A nanobody against a bacterial SnoaL-like domain

The surface this nanobody covers combines a short stretch of helix, several strands and the loops around them. Much of it is nonpolar, built from glycine, alanine, proline, valine, leucine and methionine, with a few polar side chains among them. The target is a bacterial SnoaL-like domain-containing protein. All structures and binding effects here are computed predictions, not laboratory measurements.

Target sequence: MSVVDIEAFNADWLKAWSDKDTERLVSFYSEDTVYMDPQTAGGLKGRGALRTYLQGLFGATPEMVYVPEAVWVIEGGFCGRWICTVGPDGAGGKLRGFDLVLLKDGEITHNEVYVHQLPA

Starting nanobody: QVQLVESGGGLVQPGGSLRLSCAASGFTVSSYWMSWVRQAPGEGFEWVSSINKDGETFDGDSAKGRFTTSRDDAKNTLYLQMSNLQPEDTGVYYCATWITDEDGGLHLSWGQGTQVTVSS

Folding the sequences together gives this model.
Amino acid sequence: MSVVDIEAFNADWLKAWSDKDTERLVSFYSEDTVYMDPQTAGGLKGRGALRTYLQGLFGATPEMVYVPEAVWVIEGGFCGRWICTVGPDGAGGKLRGFDLVLLKDGEITHNEVYVHQLPA
Amino acid sequence: QVQLVESGGGLVQPGGSLRLSCAASGFTVSSYWMSWVRQAPGEGFEWVSSINKDGETFDGDSAKGRFTTSRDDAKNTLYLQMSNLQPEDTGVYYCATWITDEDGGLHLSWGQGTQVTVSS
């Protein structure tokens, strides 16, 4: 995939996170994907586990809006950095996140997420 | 260490009122976006309401007009005042916050929950 294709993929993918659109978001991932974030000990395997996790996460959180900040193309995928504003009009502050994303046939086969809170 | 302990749940009749408490230790509640989240039997998690560092409150659809989130900074305690309770409000209620760990990772931290049961 070209850098332009990766940037478009990343933007569409982050839009699904912002919309809390569980089915759209899961459709980016392969059947046997592995997903990891700070709250998933040992990682989640497969679309089914990811769907269940996202349903819980999206229900438990206020509005979250993810905006792409930077993308680095790597062998087999990309790394992306984003800013997330929490709550209506960002009243809950900002997070900065970093994703490793590995792709095969246009689907995410491996996703690792690292997040930190930005100063107010 | 970070700890959140919910209390104040119980059995109440439809139309009744209940006040939940969340005692926090290991951090200062007035420095964080604090939330109430609930889970009905057999359902996913639902965000109920939040309060930011400035004391502004933000309500999910289920809470508007009926529930009020507040905090007592001297007691490091979060409250949820619930009124006009209905059977669909039955569930386990958790207080939750986003805490940055020592490596900069963000965790959604919450307590053990307190059971609210609304039935005649």

Residues are numbered sequentially along each chain, without an antibody numbering scheme. Each design puts one mutation into the working design, the best so far, and is compared with it. Initially that is the starting nanobody, which the model cannot place on the target with confidence.

Taken on its own, F58T in CDR2 appears to disfavor binding in the model. It trades an aromatic ring for a small polar side chain, but neither version docks convincingly, so there are no reliable contacts to explain the result. F58 stays.

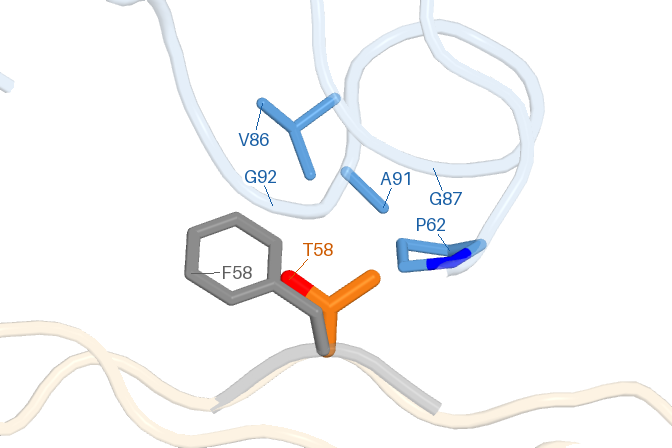
F58T near target P62, V86 and A91, with the old binder laid onto the new pose; in close-ups the old side chain is gray, the new one orange and target residues blue. These views use one predicted model apiece and draw its polar contacts as dashes; a bond that most other predictions lack is treated as absent in the text.

For G105Q in CDR3, the predicted consequence is that binding improves greatly. The nanobody now settles into a defined pose, with Q105 lying against target P38 and Y114 and hydrogen bonding to the backbone of V115. Glutamine offers both a packing surface and a polar tip, which probably anchor the loop as glycine could not. This becomes the working design.

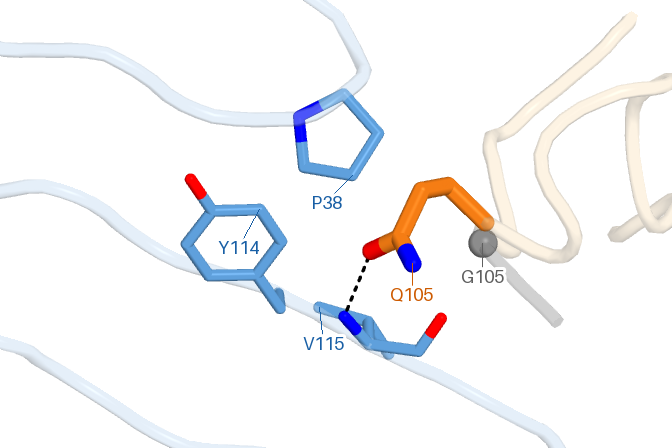
G105Q with target P38, Y114 and V115.

Q105V is worth a look, because it sharply impairs predicted binding. Valine still touches target P38 but loses Y114 and the hydrogen bond. Binder L106 also loses its backbone bond to target V115, and binder W98 leaves target M64 and V86. Glutamine's reach and amide seem to support the wider loop, and it stays.

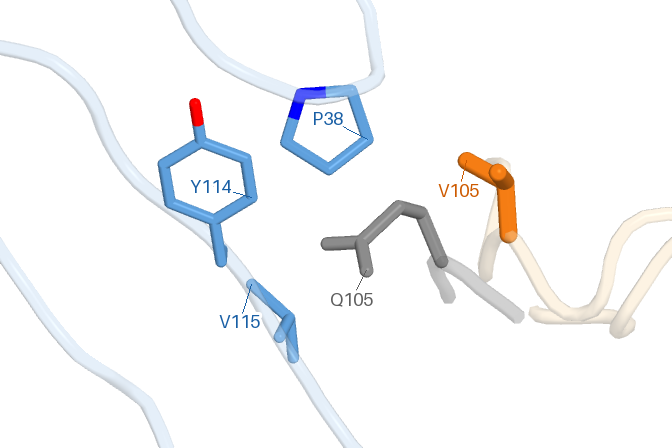
Q105V with target P38, Y114 and V115.

Modelled binding under W33S, in CDR1, is badly impaired. The tryptophan covers target P62, V86, G87, A91 and G92, whereas serine hydrogen bonds to the backbone of target G56 in a different pose. A ring on that nonpolar patch apparently helps hold the orientation, so serine is not kept.

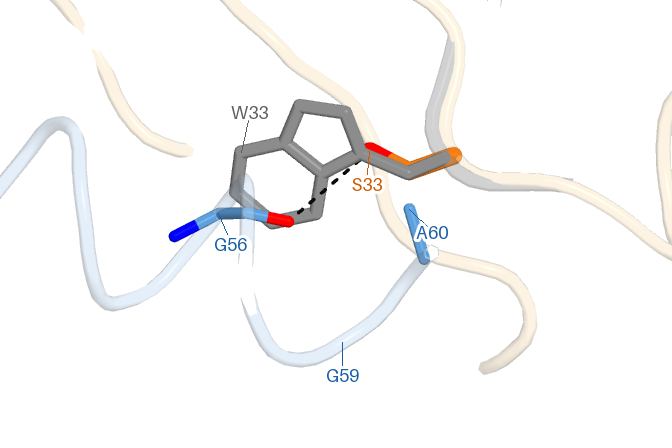
W33S with target G56, G59 and A60, the old binder laid onto the new pose.

The CDR2 variant N52M is predicted to reduce affinity substantially. N52 only grazes target A91, yet with methionine the model no longer finds a dependable pose. So light a contact does not explain the loss; perhaps asparagine helps shape its own loop. It is retained.

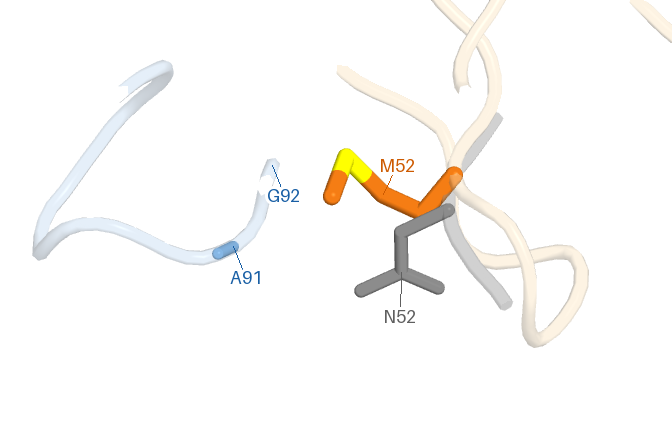
N52M with target A91 and G92.

The model says K53L, next door, greatly weakens the interface. Neither lysine nor leucine touches the target consistently, but binder W98 loses target M64 and V86. The effect looks indirect, by a route the contacts do not reveal, and K53 stays.

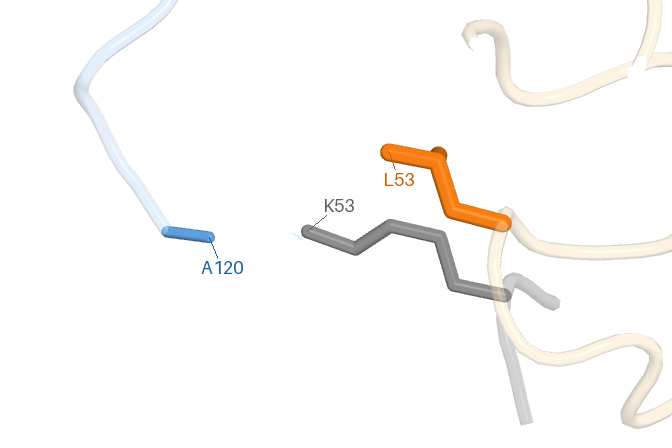
K53L with target A120.

By itself, L108V in CDR3 appears to strongly disfavor modelled binding. The backbone of L108 hydrogen bonds to target Q39, while valine merely rests against that residue. The shorter, beta-branched side chain may seat the loop less well, so leucine remains.

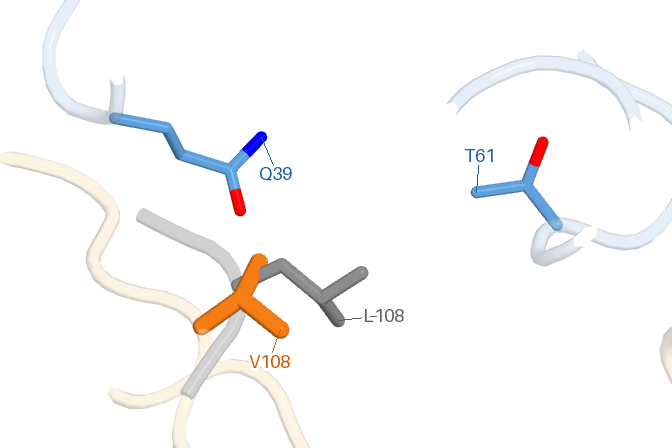
L108V with target Q39 and T61.

With L106W, also in CDR3, predicted binding worsens dramatically. L106 contacts target L95, V115, H116 and Q117 and makes a backbone-to-backbone hydrogen bond with V115. With tryptophan the pose becomes uncertain, plausibly because the indole is too bulky this close to the strand. The mutation is dropped.

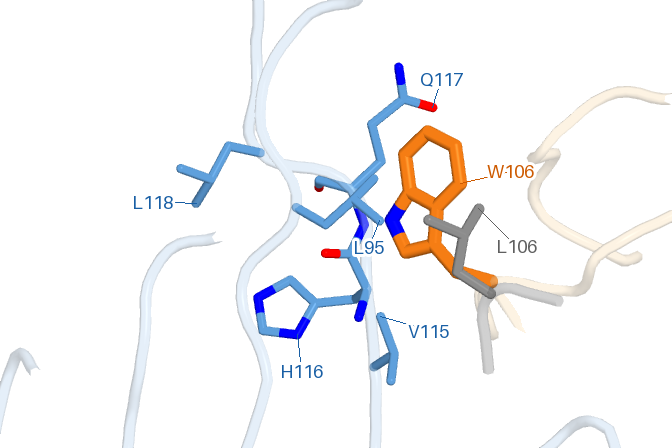
L106W with target L95, V115, H116, Q117 and L118, the variant laid onto the earlier design's pose.

F58L deserves a look, because it impairs computed binding. F58 sits against target P88 and A91, and leucine shifts to G87 and P88. Binder N52 gains a hydrogen bond to the target A91 backbone and binder W98 picks up target Q39, but W98 loses M64 and V86, and binder W33 loses target G87. A flat ring probably suits this loop better, and F58 stays.

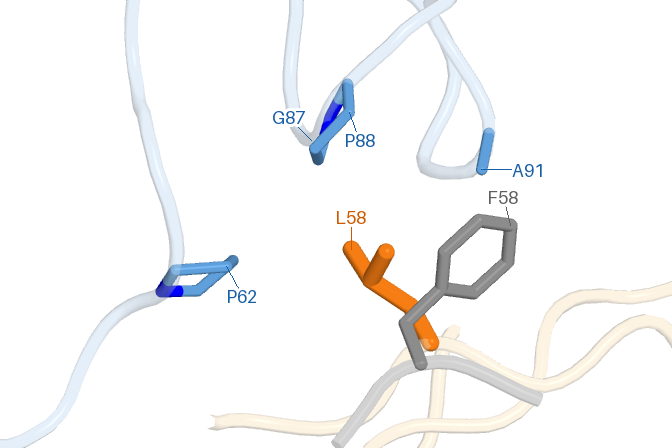
F58L with target P62, G87, P88 and A91.

Predicted binding under L106F is severely impaired. The ring still reaches target L95, V115 and Q117, but the H116 contact and the backbone bond to V115 disappear. Binder W98 also loses target M64 and V86, and binder Q105 loses target P38. As with tryptophan, bulk seems to pry the loop off the strand, so it is not adopted.

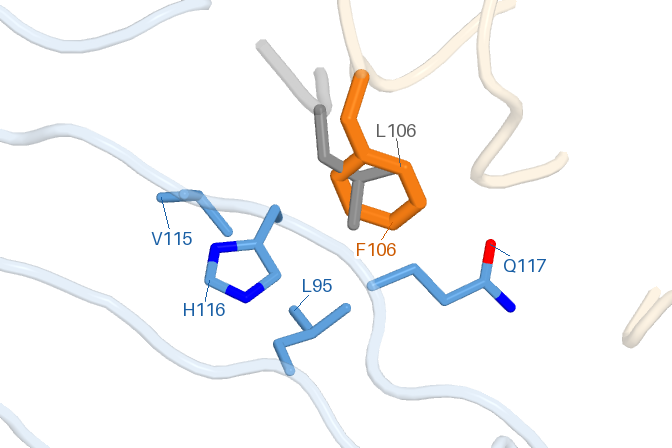
L106F with target L95, V115, H116 and Q117.

In the computed complex, L108F is roughly affinity-neutral. The backbone hydrogen bond to target Q39 goes, but the ring lies against Q39 and T61. That broader packing may compensate in a way valine's does not. The working design keeps leucine.

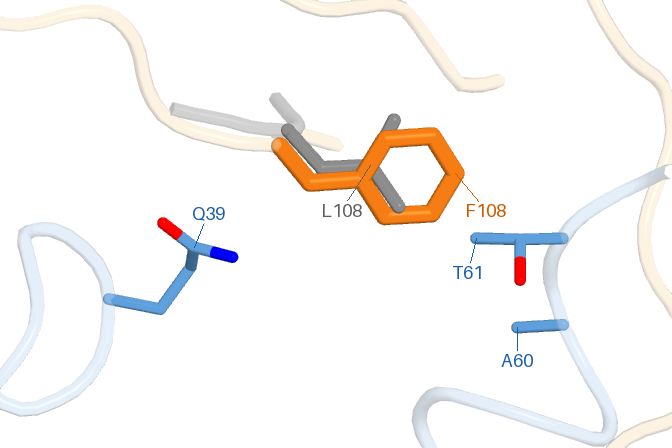
L108F with target Q39, A60 and T61.

The model says W98L in CDR3 weakens the interface considerably. Tryptophan spans target T61, M64, V86 and L95, and leucine reaches only L95. A new contact between binder L108 and target Q39 does not offset this. Leucine is presumably too small to bridge the patch, and W98 stays.

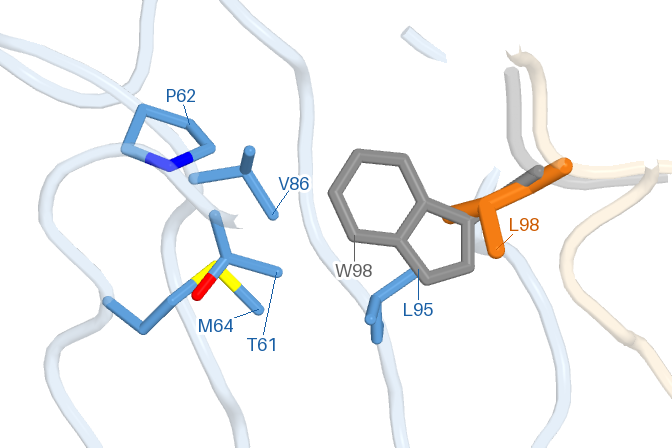
W98L with target T61, P62, M64, V86 and L95.

Taken alone, W33F appears to favor binding in the prediction. Phenylalanine holds target P62, V86, A91 and G92, giving up only G87. The smaller, wholly nonpolar ring may fit more comfortably while supplying the coverage serine lacked. W33F joins G105Q in the working design.

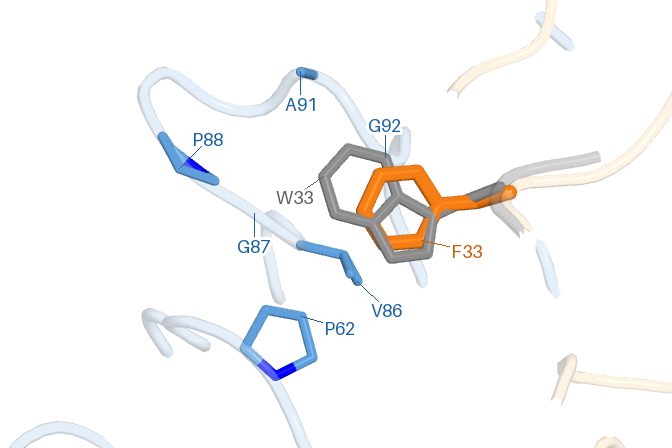
W33F with target P62, V86, G87, P88, A91 and G92.

As for L106A, modelled binding improves. Alanine gives up target L95 and Q117 but keeps V115, H116 and the backbone bond, while binder W98 gains contact with target L95. Together with the aromatic substitutions, this suggests that close backbone pairing matters more here than side-chain burial. L106A is carried forward.

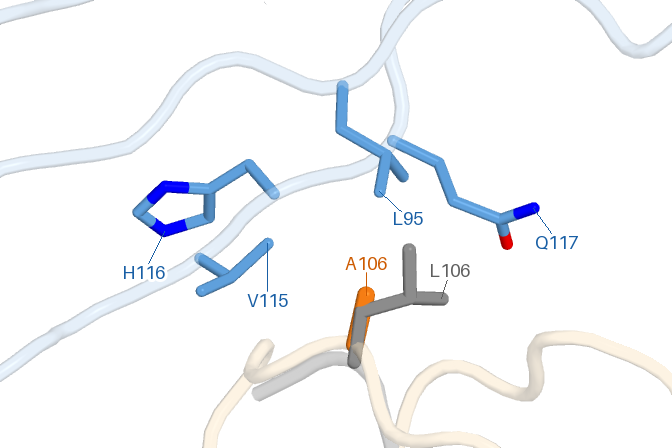
L106A with target L95, V115, H116 and Q117.

W98F is worth examining, because it hardly moves predicted binding. In the current working design W98 touches target T61, M64 and L95. Phenylalanine loses T61, keeps the other two and adds a hydrogen bond from its backbone to target Q117. Either ring seems able to bridge M64 and L95, unlike leucine. W98 is retained.

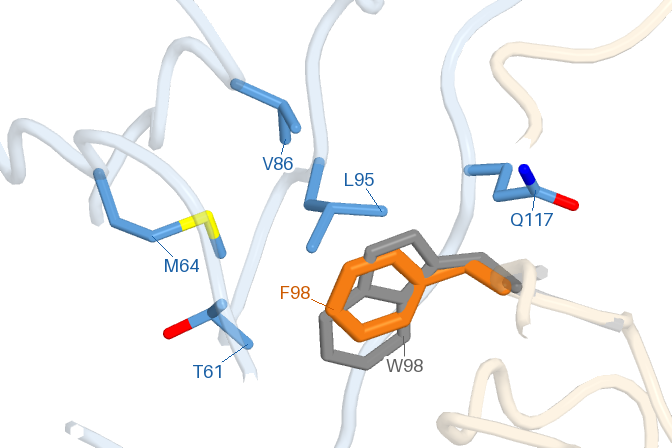
W98F with target T61, M64, V86, L95 and Q117.

Computed binding under F58Y is essentially preserved. Tyrosine meets the same target residues, P88 and A91, so the ring seems to do the work and the hydroxyl adds nothing evident. F58 remains.

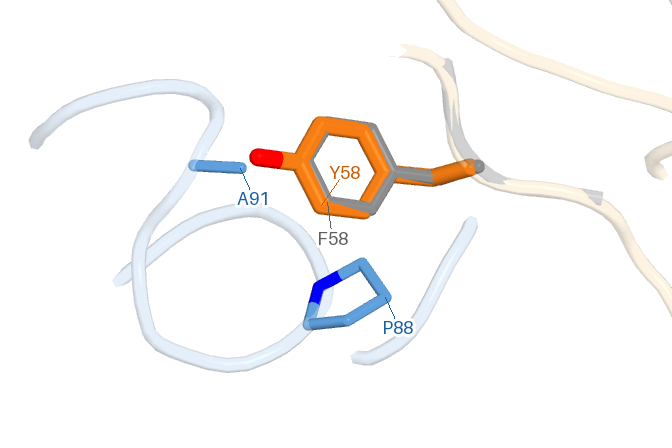
F58Y with target P88 and A91.

The L108G variant is expected to reduce affinity sharply. Glycine loses the hydrogen bond and only brushes target Q39. Binder W98 leaves target M64 and L95 for Q39, binder Q105 loses target P38, and binder W47 gains target A60. With valine also faring poorly, the loop probably needs a sizeable side chain here, and L108 stays.

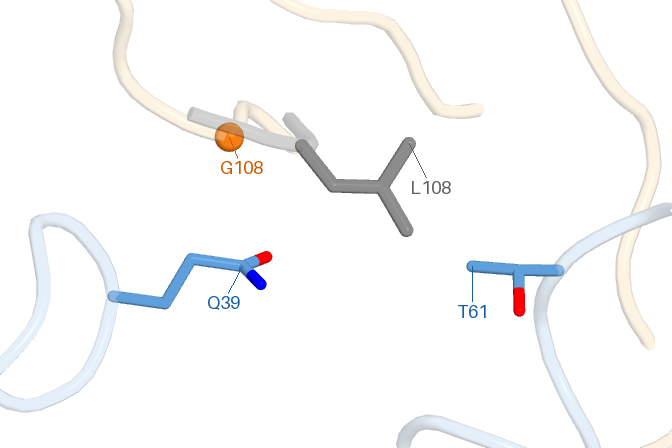
L108G with target Q39 and T61.

The best design overall carries G105Q, W33F and L106A. It has a confidently modelled interface and is predicted to bind far better than the start.

Final nanobody: QVQLVESGGGLVQPGGSLRLSCAASGFTVSSYFMSWVRQAPGEGFEWVSSINKDGETFDGDSAKGRFTTSRDDAKNTLYLQMSNLQPEDTGVYYCATWITDEDGQAHLSWGQGTQVTVSS

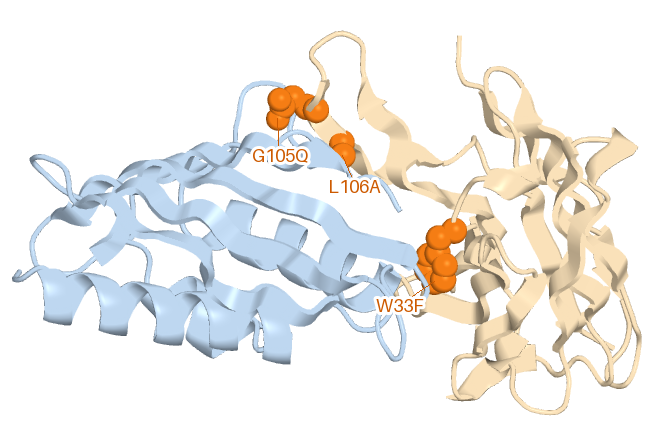
The final complex, target pale blue and binder pale orange, with side chains that differ from the start as orange spheres.

Against this target, the predictions favor a CDR3 held close to the strand around target V115. That means glutamine at binder position 105, reaching target P38 and Y114 and bonding to the V115 backbone, and a small residue at 106, where alanine beats leucine and aromatics fare badly. At 108, beside target Q39, leucine or phenylalanine serves, while valine and glycine are best avoided.

The nonpolar patches are predicted to prefer rings: phenylalanine over tryptophan at binder 33, against target P62, V86, A91 and G92; tryptophan or phenylalanine at 98, across target M64 and L95; and phenylalanine or tyrosine at 58, on target P88 and A91. The non-aromatic replacements tried at these positions all do worse, as do hydrophobic swaps at binder N52 and K53, despite their minimal contact.

The rest of the modelled interface is untested by mutation. Binder framework residues V37, F45 and W110 gather around target A60, and binder W47 pairs its backbone with that of target G59 while touching T61 and P62. In CDR3, T100 hydrogen bonds to target Q117 and H107 rests against target P38.